User: The target is a GmrSD restriction endonuclease C-terminal domain-containing protein from Alistipes putredinis. Where does my 71-residue minibinder sit?

Target: MEKLHSPSVTSIYNDLQIEHIYLNTPKNGSIPLEFLSEEEYYSYVYRLGNVTLIESMINQAVNNYNDLSTDQWFYDKQSEYGKSSVCLTKLLDSKFYIGVNTALNRFKNDFQYNFTGWNKSSVEARQKILLELVFDTWRINDLRLDRVK

Starting binder: MSDDERRLARQIVRELEGEGDDDEPPEIAERAEAAGLPEAFLNLPEAARNIELDEEKLRLLLAFLRALRRR

This is the structural model for those sequences.
């Protein structure tokens, strides 16, 4: 019987809060011009590709950058995301240096998980990456969930 | 694979694709956390692990995804 050392991992994740990269209450009610309506905007806000998890202290810091009318809001949020211990959040910072971690470098390169800006296509691309990760990882009798008929 | 597992898998796929139902209880999301599903999701890029799902874990995963969508 194996003994996995995982207690520190579960305790770390008790502090996590949901982060909408495109937020559900934009400052001053402004939505980016690429969206045809508020309805379209919120259809992207709630997509899995627009959702991540962050530590509560980082969440407090990113709330300073929720004015979507600026050109720099995502760039500013990236600096805070890079501080996260959550892998899928940390890698949203396209400036993050991974060093010699070949698994993370391979992931970024193979899945093109590199976001220098945030727009509709970014949400869609991240969604597809997350789906593929889930399907590769979580299986029933070694069968991917998207192949269950 | 049971009929219930097959049904739950299809519901999970729809939820992941943004076509899921609206119903979820918060207590189920806490049980999903205790079962380690947020850890598996959060560290997928670093993990070289397969997670075999059964009916209980499928129910917990579905509830967790619905809770994420509602927030």
């Amino acid at each position: 019987m194996e003994k996995l050392h995982s207690p520190s991992v579960t305790s770390i994740y008790n502090d996590l809060q949901i982060e909408h990269i495109y937020l559900n209450t934009p400052k001053n009610g402004s939505i980016p011009l690429e969206f045809l309506s508020e309805e379209e905007y919120y259809s992207y806000v709630y997509r899995l590709g627009n959702v991540t998890l962050i530590e509560s202290m980082i969440n407090q810091a990113v709330n300073n950058y929720n004015d979507l009318s600026t050109d720099q809001w995502f760039y500013d949020k990236q600096s805070e995301y890079g501080k996260s211990s959550v892998c899928l959040t940390k890698l949203l910072d396209s400036k993050f240096y991974i060093g010699v971690n070949t698994a993370l470098n391979r992931f970024k390169n193979d899945f093109q998980y590199n976001f220098t800006g945030w727009n509709k296509s970014s949400v869609e691309a991240r969604q597809k990456i997350l789906l593929e990760l889930v399907f590769d990882t979580w299986r029933i009798n070694d069968l991917r969930l998207d192949r269950v008929k | 694979m049971s009929d219930d597992e097959r049904r739950l898998a299809r519901q999970i796929v729809r939820e992941l694709e943004g076509e899921g139902d609206d119903d979820e209880p918060p207590e189920i999301a806490e049980r999903a956390e205790a079962a380690g599903l947020p850890e598996a999701f959060l560290n997928l890029p670093e993990a070289a692990r397969n997670i075999e799902l059964d009916e209980e874990k499928l129910r917990l995963l579905l509830a967790f995804l619905r809770a994420l969508r509602r927030r």

Model: On a largely hydrophobic surface spanning target Leu131 to Val148 and reaching Tyr13 and Leu88. All structures and effects here come from computed predictions, not measurements. Changed residues are the binder's; their contact partners are the target's.

User: Do isoleucine 12 to tyrosine and glutamate 17 to tyrosine improve complementarity? Ile12 grazes Leu145; Glu17 grazes Gln127 and Leu131.

Model: No, predicted binding worsens. No reliable pose emerges, so crowding by the rings is only a guess.

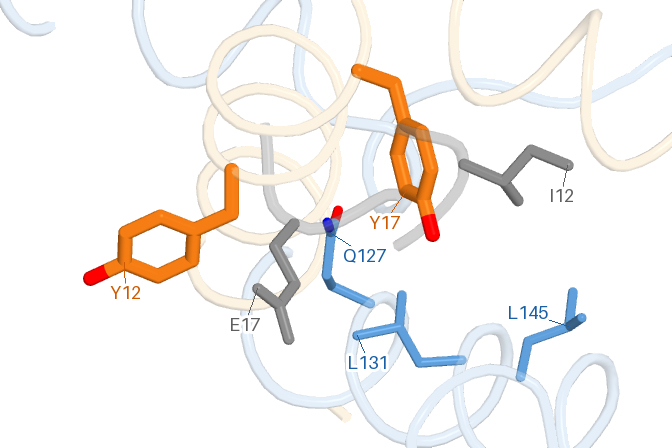
Tyrosines 12 and 17 (orange) overlay the old side chains (gray) in the earlier pose, near target Gln127, Leu131 and Leu145 (blue). These views use one predicted model apiece and draw its polar contacts as dashes; a bond that most other predictions lack is treated as absent in the text.

User: Would you keep arginine 6 to threonine with glutamate 17 to tryptophan? Arg6 rests against Val148 and Lys149; Glu17 skims Leu131.

Model: Drop them; modelled binding suffers greatly, with no dependable placement. Position 17 may dislike aromatics, though neither candidate isolates that.

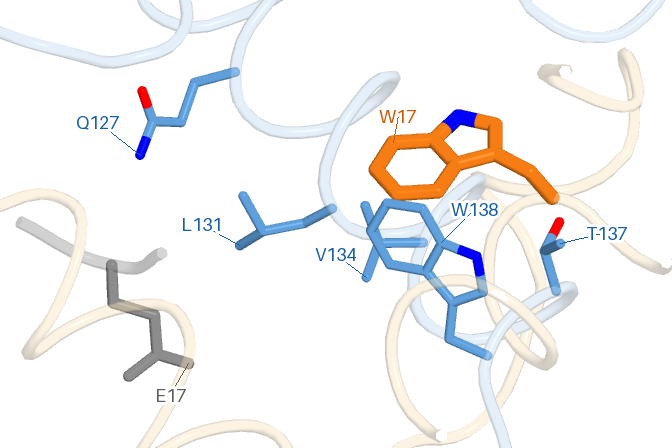
Tryptophan 17, overlaid on the earlier pose, with target Gln127 and Leu131.

User: Do methionine 1 to phenylalanine and arginine 6 to tyrosine weaken the binder? Both originals touch Val148, and Met1 also meets Ile140.

Model: Yes, it is predicted weaker. Its position is uncertain; rigid rings may fit less readily than flexible chains.

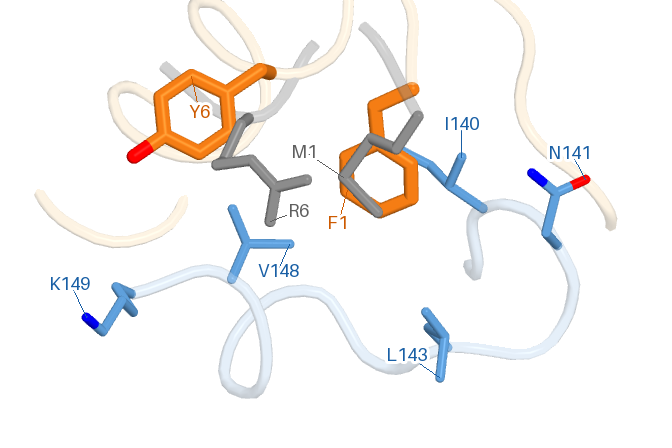
Phenylalanine 1 and tyrosine 6, with target Ile140 and Val148.

User: Are leucine 44 to isoleucine, asparagine 50 to phenylalanine and leucine 61 to glutamine affinity-maturing? Leu44 contacts Leu133 and Thr137, Asn50 brushes Asp136, and Leu61 meets Trp138.

Model: No, expected affinity erodes. The pose is unresolved, but polar glutamine may cover Trp138 poorly.

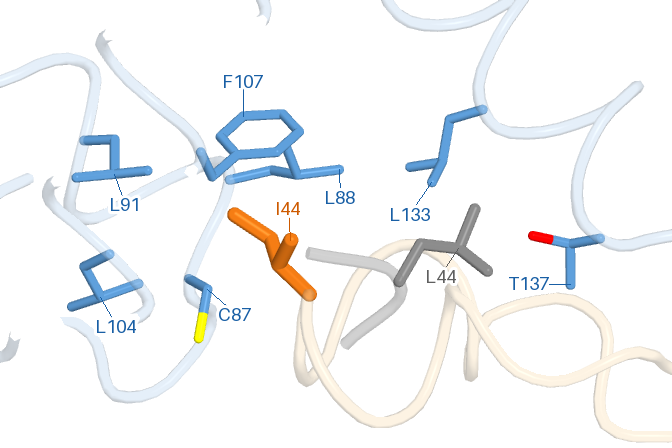
Isoleucine 44, with target Leu133 and Thr137.

User: Do leucine 16 to isoleucine, leucine 44 to serine and isoleucine 51 to glutamine improve the fit? Leu16 touches Leu131, Val134 and Phe135; the others share Thr137.

Model: No, computed binding worsens, without a trustworthy pose. Losing hydrophobic surface is a plausible cause.

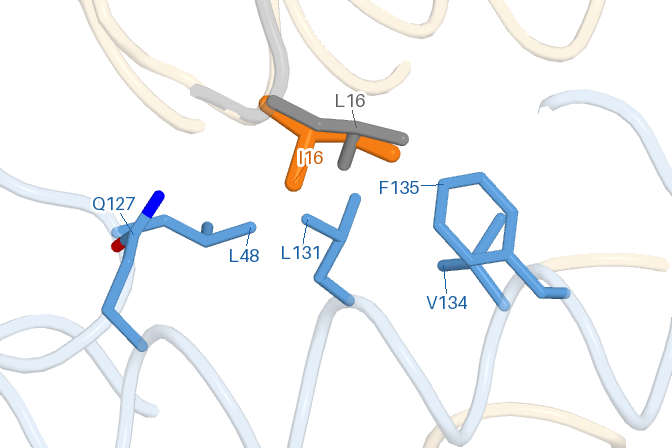
Isoleucine 16, with target Leu131, Val134 and Phe135.

User: Keep or drop methionine 1 to valine with asparagine 43 to leucine? Met1 covers Ile140 and Val148; Asn43 hydrogen-bonds to Tyr13.

Model: Either way; predicted binding hardly shifts, so the working design stays. Leu43 loses the bond, while Val1 retains Ile140 and binder Glu5 joins it, perhaps compensating.

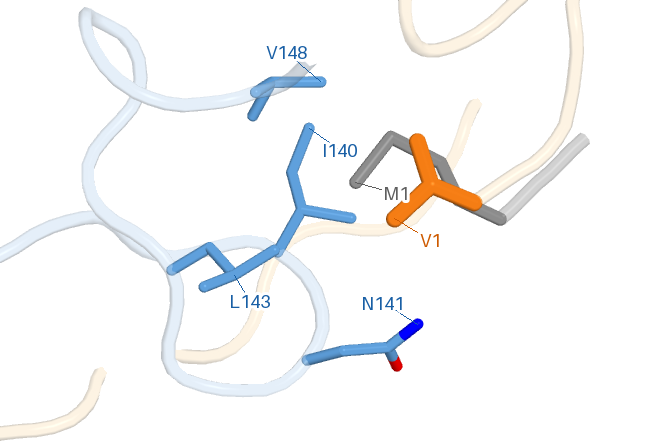
Valine 1, with target Ile140 and Val148.

User: Might glutamate 46 to aspartate and glutamate 52 to threonine weaken binding? Glu46 touches Leu104; Glu52 meets Ile140 and bonds to Asn141's backbone.

Model: Not weaker, just about equivalent in the model. Both shorter residues scarcely reach the target, but binder Asn43 gains a possibly offsetting hydrogen bond to Cys87's backbone.

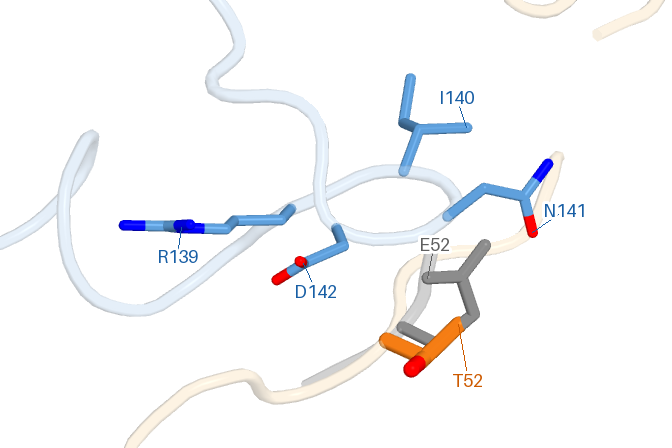
Threonine 52, with target Arg139 and Asn141.

User: Would asparagine 43 to methionine, glutamate 46 to proline and leucine 53 to glutamate mature affinity? The originals contact Tyr13, Leu104 and Trp138, respectively.

Model: No, predicted affinity falls, and no clear pose forms. Burying a charge beside Trp138 could be costly.

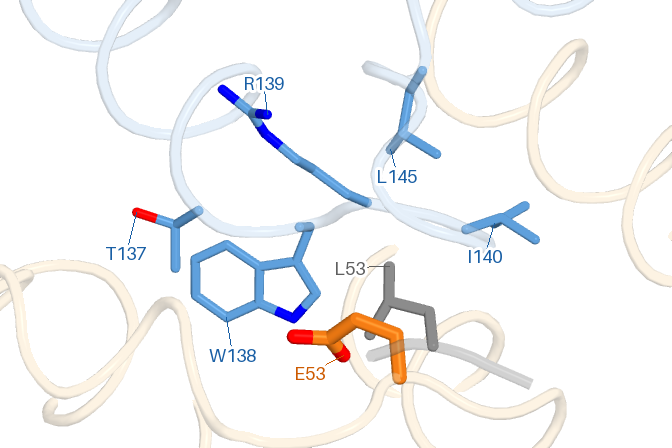
Glutamate 53, with target Trp138 and Leu145.

User: Do methionine 1 to glutamate, glutamate 5 to glutamine and leucine 53 to phenylalanine improve complementarity? Met1 contacts Ile140, Glu5 grazes it, and Leu53 nestles against Trp138 and Leu145.

Model: No, modelled binding worsens sharply. Placement is unreliable; phenylalanine may be oversized, or glutamate unsuited to Ile140.

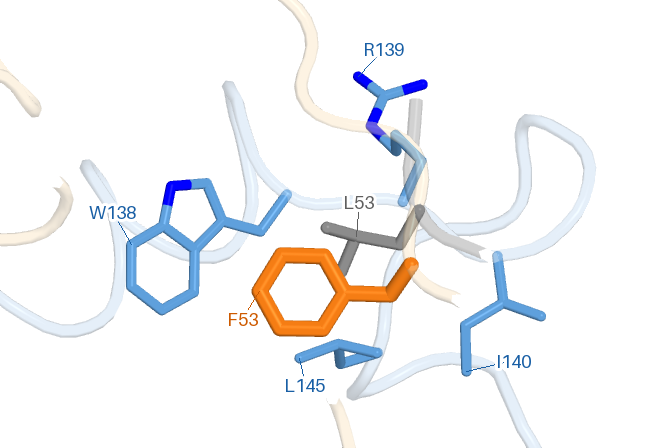
Phenylalanine 53, with target Trp138 and Leu145.

User: Would you keep glutamate 46 to lysine, asparagine 50 to glutamine and leucine 58 to histidine? Glu46 meets Leu104, Asn50 skims Asp142, and Leu58 touches Ile140.

Model: Drop them; expected binding suffers badly. Without a credible pose, contacts cannot explain why.

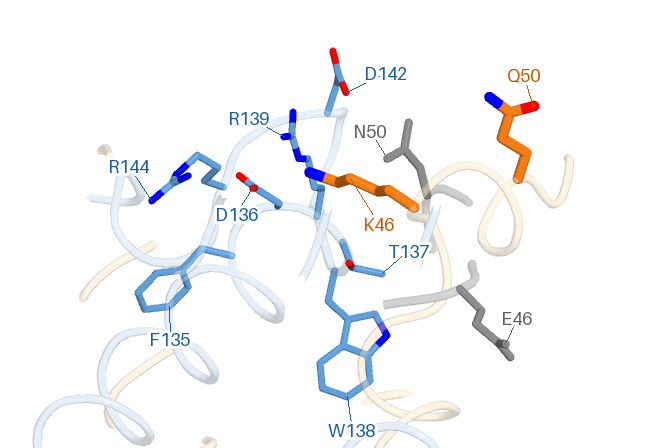
Glutamine 50 and lysine 46, overlaid on the earlier pose, with target Asp136 and Asp142.

User: Do alanine 9 to proline, glutamate 33 to aspartate and leucine 61 to glycine weaken it? Ala9 touches Val148, Glu33 brushes Tyr13, and Leu61 meets Trp138.

Model: Yes, the prediction is a weaker binder with no settled pose. Proline and glycine may destabilize their helices.

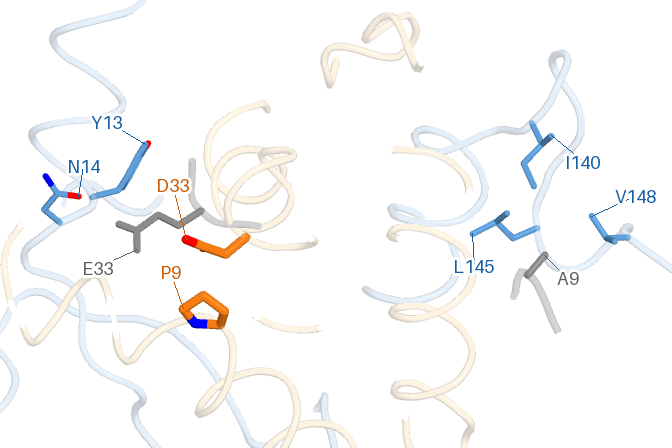
Proline 9 and aspartate 33, overlaid on the earlier pose, with target Tyr13 and Val148.

User: Are arginine 6 to aspartate and glutamate 33 to leucine affinity-maturing? Arg6 contacts Val148 and Lys149; Glu33 grazes Tyr13 and Asn14.

Model: No, computed affinity stays about flat. Asp6 keeps Val148 and Leu33 reaches target Leu53, but packing lost elsewhere may cancel any gain.

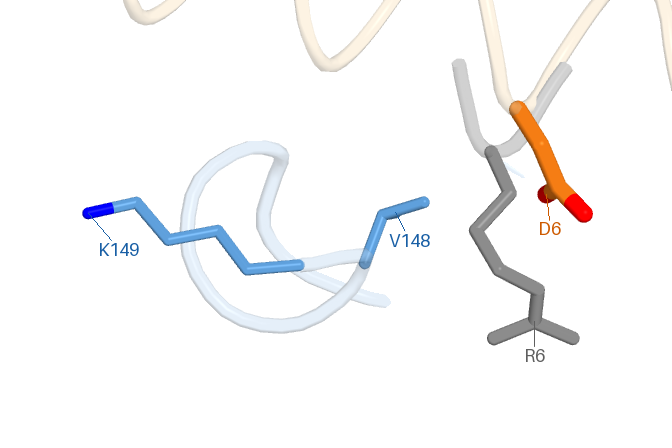
Aspartate 6, with target Val148 and Lys149.

User: Do glutamate 46 to aspartate and isoleucine 51 to arginine improve the fit? In this loop, Glu46 touches Leu104, while Ile51 lies against Thr137 and Trp138 and pairs backbones with Thr137 and Arg139.

Model: Yes, predicted binding improves, making this the working design. Arg51 preserves those contacts, Asp46 grazes Ala103, and binder Asn50 gains a hydrogen bond to Asp142. Arginine may suit this acidic neighborhood, though its effect is not isolated.

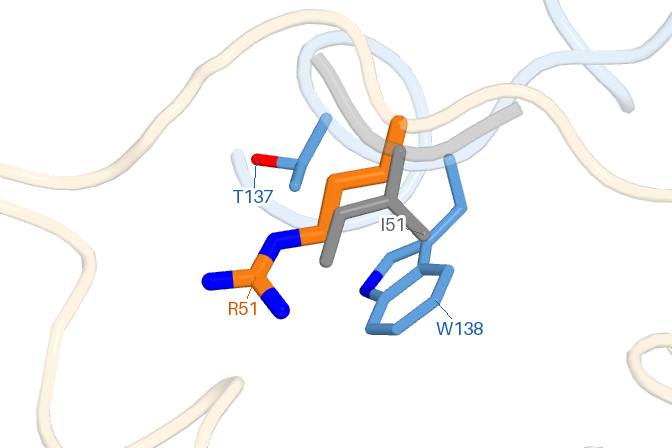
Arginine 51, with target Thr137 and Trp138.

User: Keep or drop glutamate 5 to methionine, phenylalanine 41 to tyrosine and leucine 42 to tyrosine? Glu5 skims Ile140; in the third helix, Phe41 now touches Leu88, and Leu42 touches Val86.

Model: Keep them; modelled binding improves greatly, and this becomes the working design. Met5 settles against Ile140, and Tyr41 against Val134 and Trp138. Tyr42 contacts target Val51, Thr52, Leu53 and Leu88, hydrogen-bonding to the backbones of Val51 and Leu88. Broader packing and a satisfied hydroxyl probably help, but the credit cannot be divided.

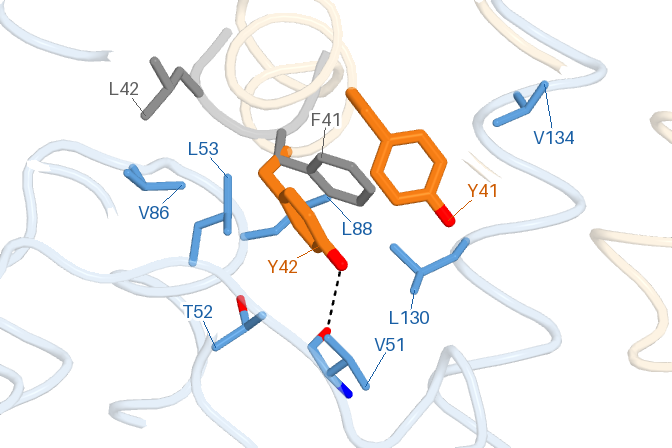
Tyrosines 41 and 42, with the old binder overlaid on the new pose, near target Val51, Leu88 and Val134.

User: Might glutamate 17 to methionine and alanine 34 to proline weaken binding? Glu17 now rests on Leu131; Ala34 has no consistent partner.

Model: Yes, it is predicted far weaker. Met17 keeps Leu131 and Pro34 brushes Tyr13, but the pose shifts and binder Met5 leaves Ile140. Proline may distort the second helix.

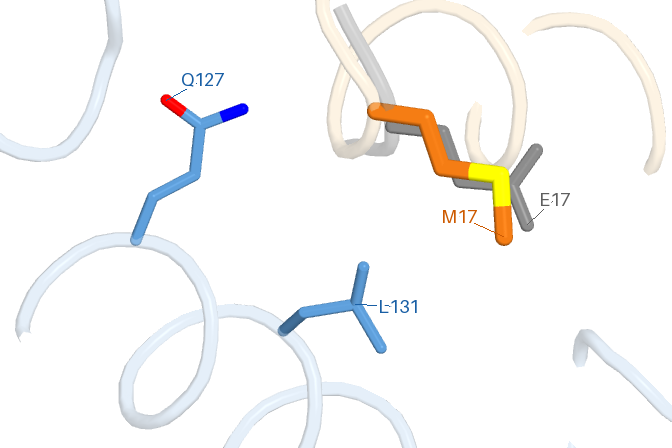
Methionine 17, with target Gln127 and Leu131.

User: Would leucine 16 to arginine and leucine 61 to isoleucine mature affinity? Leu16 covers Leu131, Val134 and Phe135; Leu61 meets Trp138.

Model: No, expected affinity erodes severely, leaving no convincing pose. That hydrophobic patch probably accommodates charge poorly.

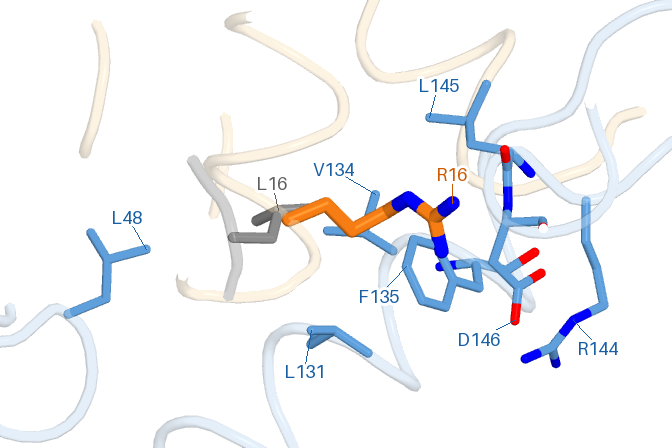
Arginine 16, overlaid on the earlier pose, with target Leu131, Val134 and Phe135.

User: Do arginine 6 to alanine and leucine 53 to isoleucine improve complementarity? Arg6 touches Val148; Leu53 contacts Trp138 and Leu145 and pairs backbones with Arg139.

Model: No, predicted binding is essentially unchanged. Ala6 only grazes Val148, and Ile53 keeps Trp138 and Arg139 but loses Leu145. New hydrogen bonds from binder Asn50 may compensate.

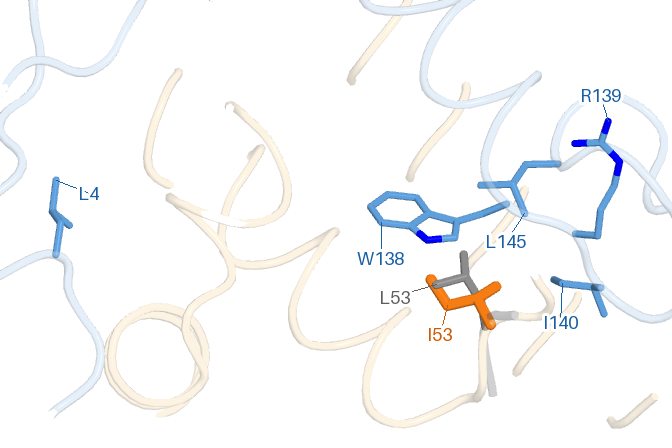
Isoleucine 53, with target Trp138, Arg139 and Leu145.

User: Which design comes out best?

Model: The working design carrying Met5, Tyr41, Tyr42, Asp46 and Arg51, predicted to bind far better than the start: MSDDMRRLARQIVRELEGEGDDDEPPEIAERAEAAGLPEAYYNLPDAARNRELDEEKLRLLLAFLRALRRR

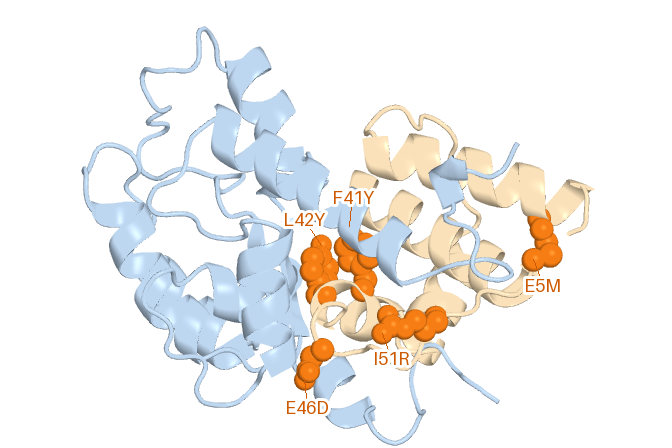
The final complex, with the target pale blue, the binder pale orange and changed side chains as orange spheres.

User: What does this target want from a binder?

Model: The predictions favor hydrophobic coverage: binder Leu16 against Leu131, Val134 and Phe135; Leu44, Leu53 and Leu61 around Trp138; and Met5 and Leu58 on Ile140. They also favor tyrosines at binder positions 41 and 42, and backbone pairing from Arg51 and position 53 to target Arg139. Binder position 6 tolerates aspartate or alanine, and 53 tolerates isoleucine.

They disfavor charged or polar replacements for those leucines, aromatics at 17 or 53, and proline or glycine within helices. Every candidate combines changes, so these single-position preferences remain inferences.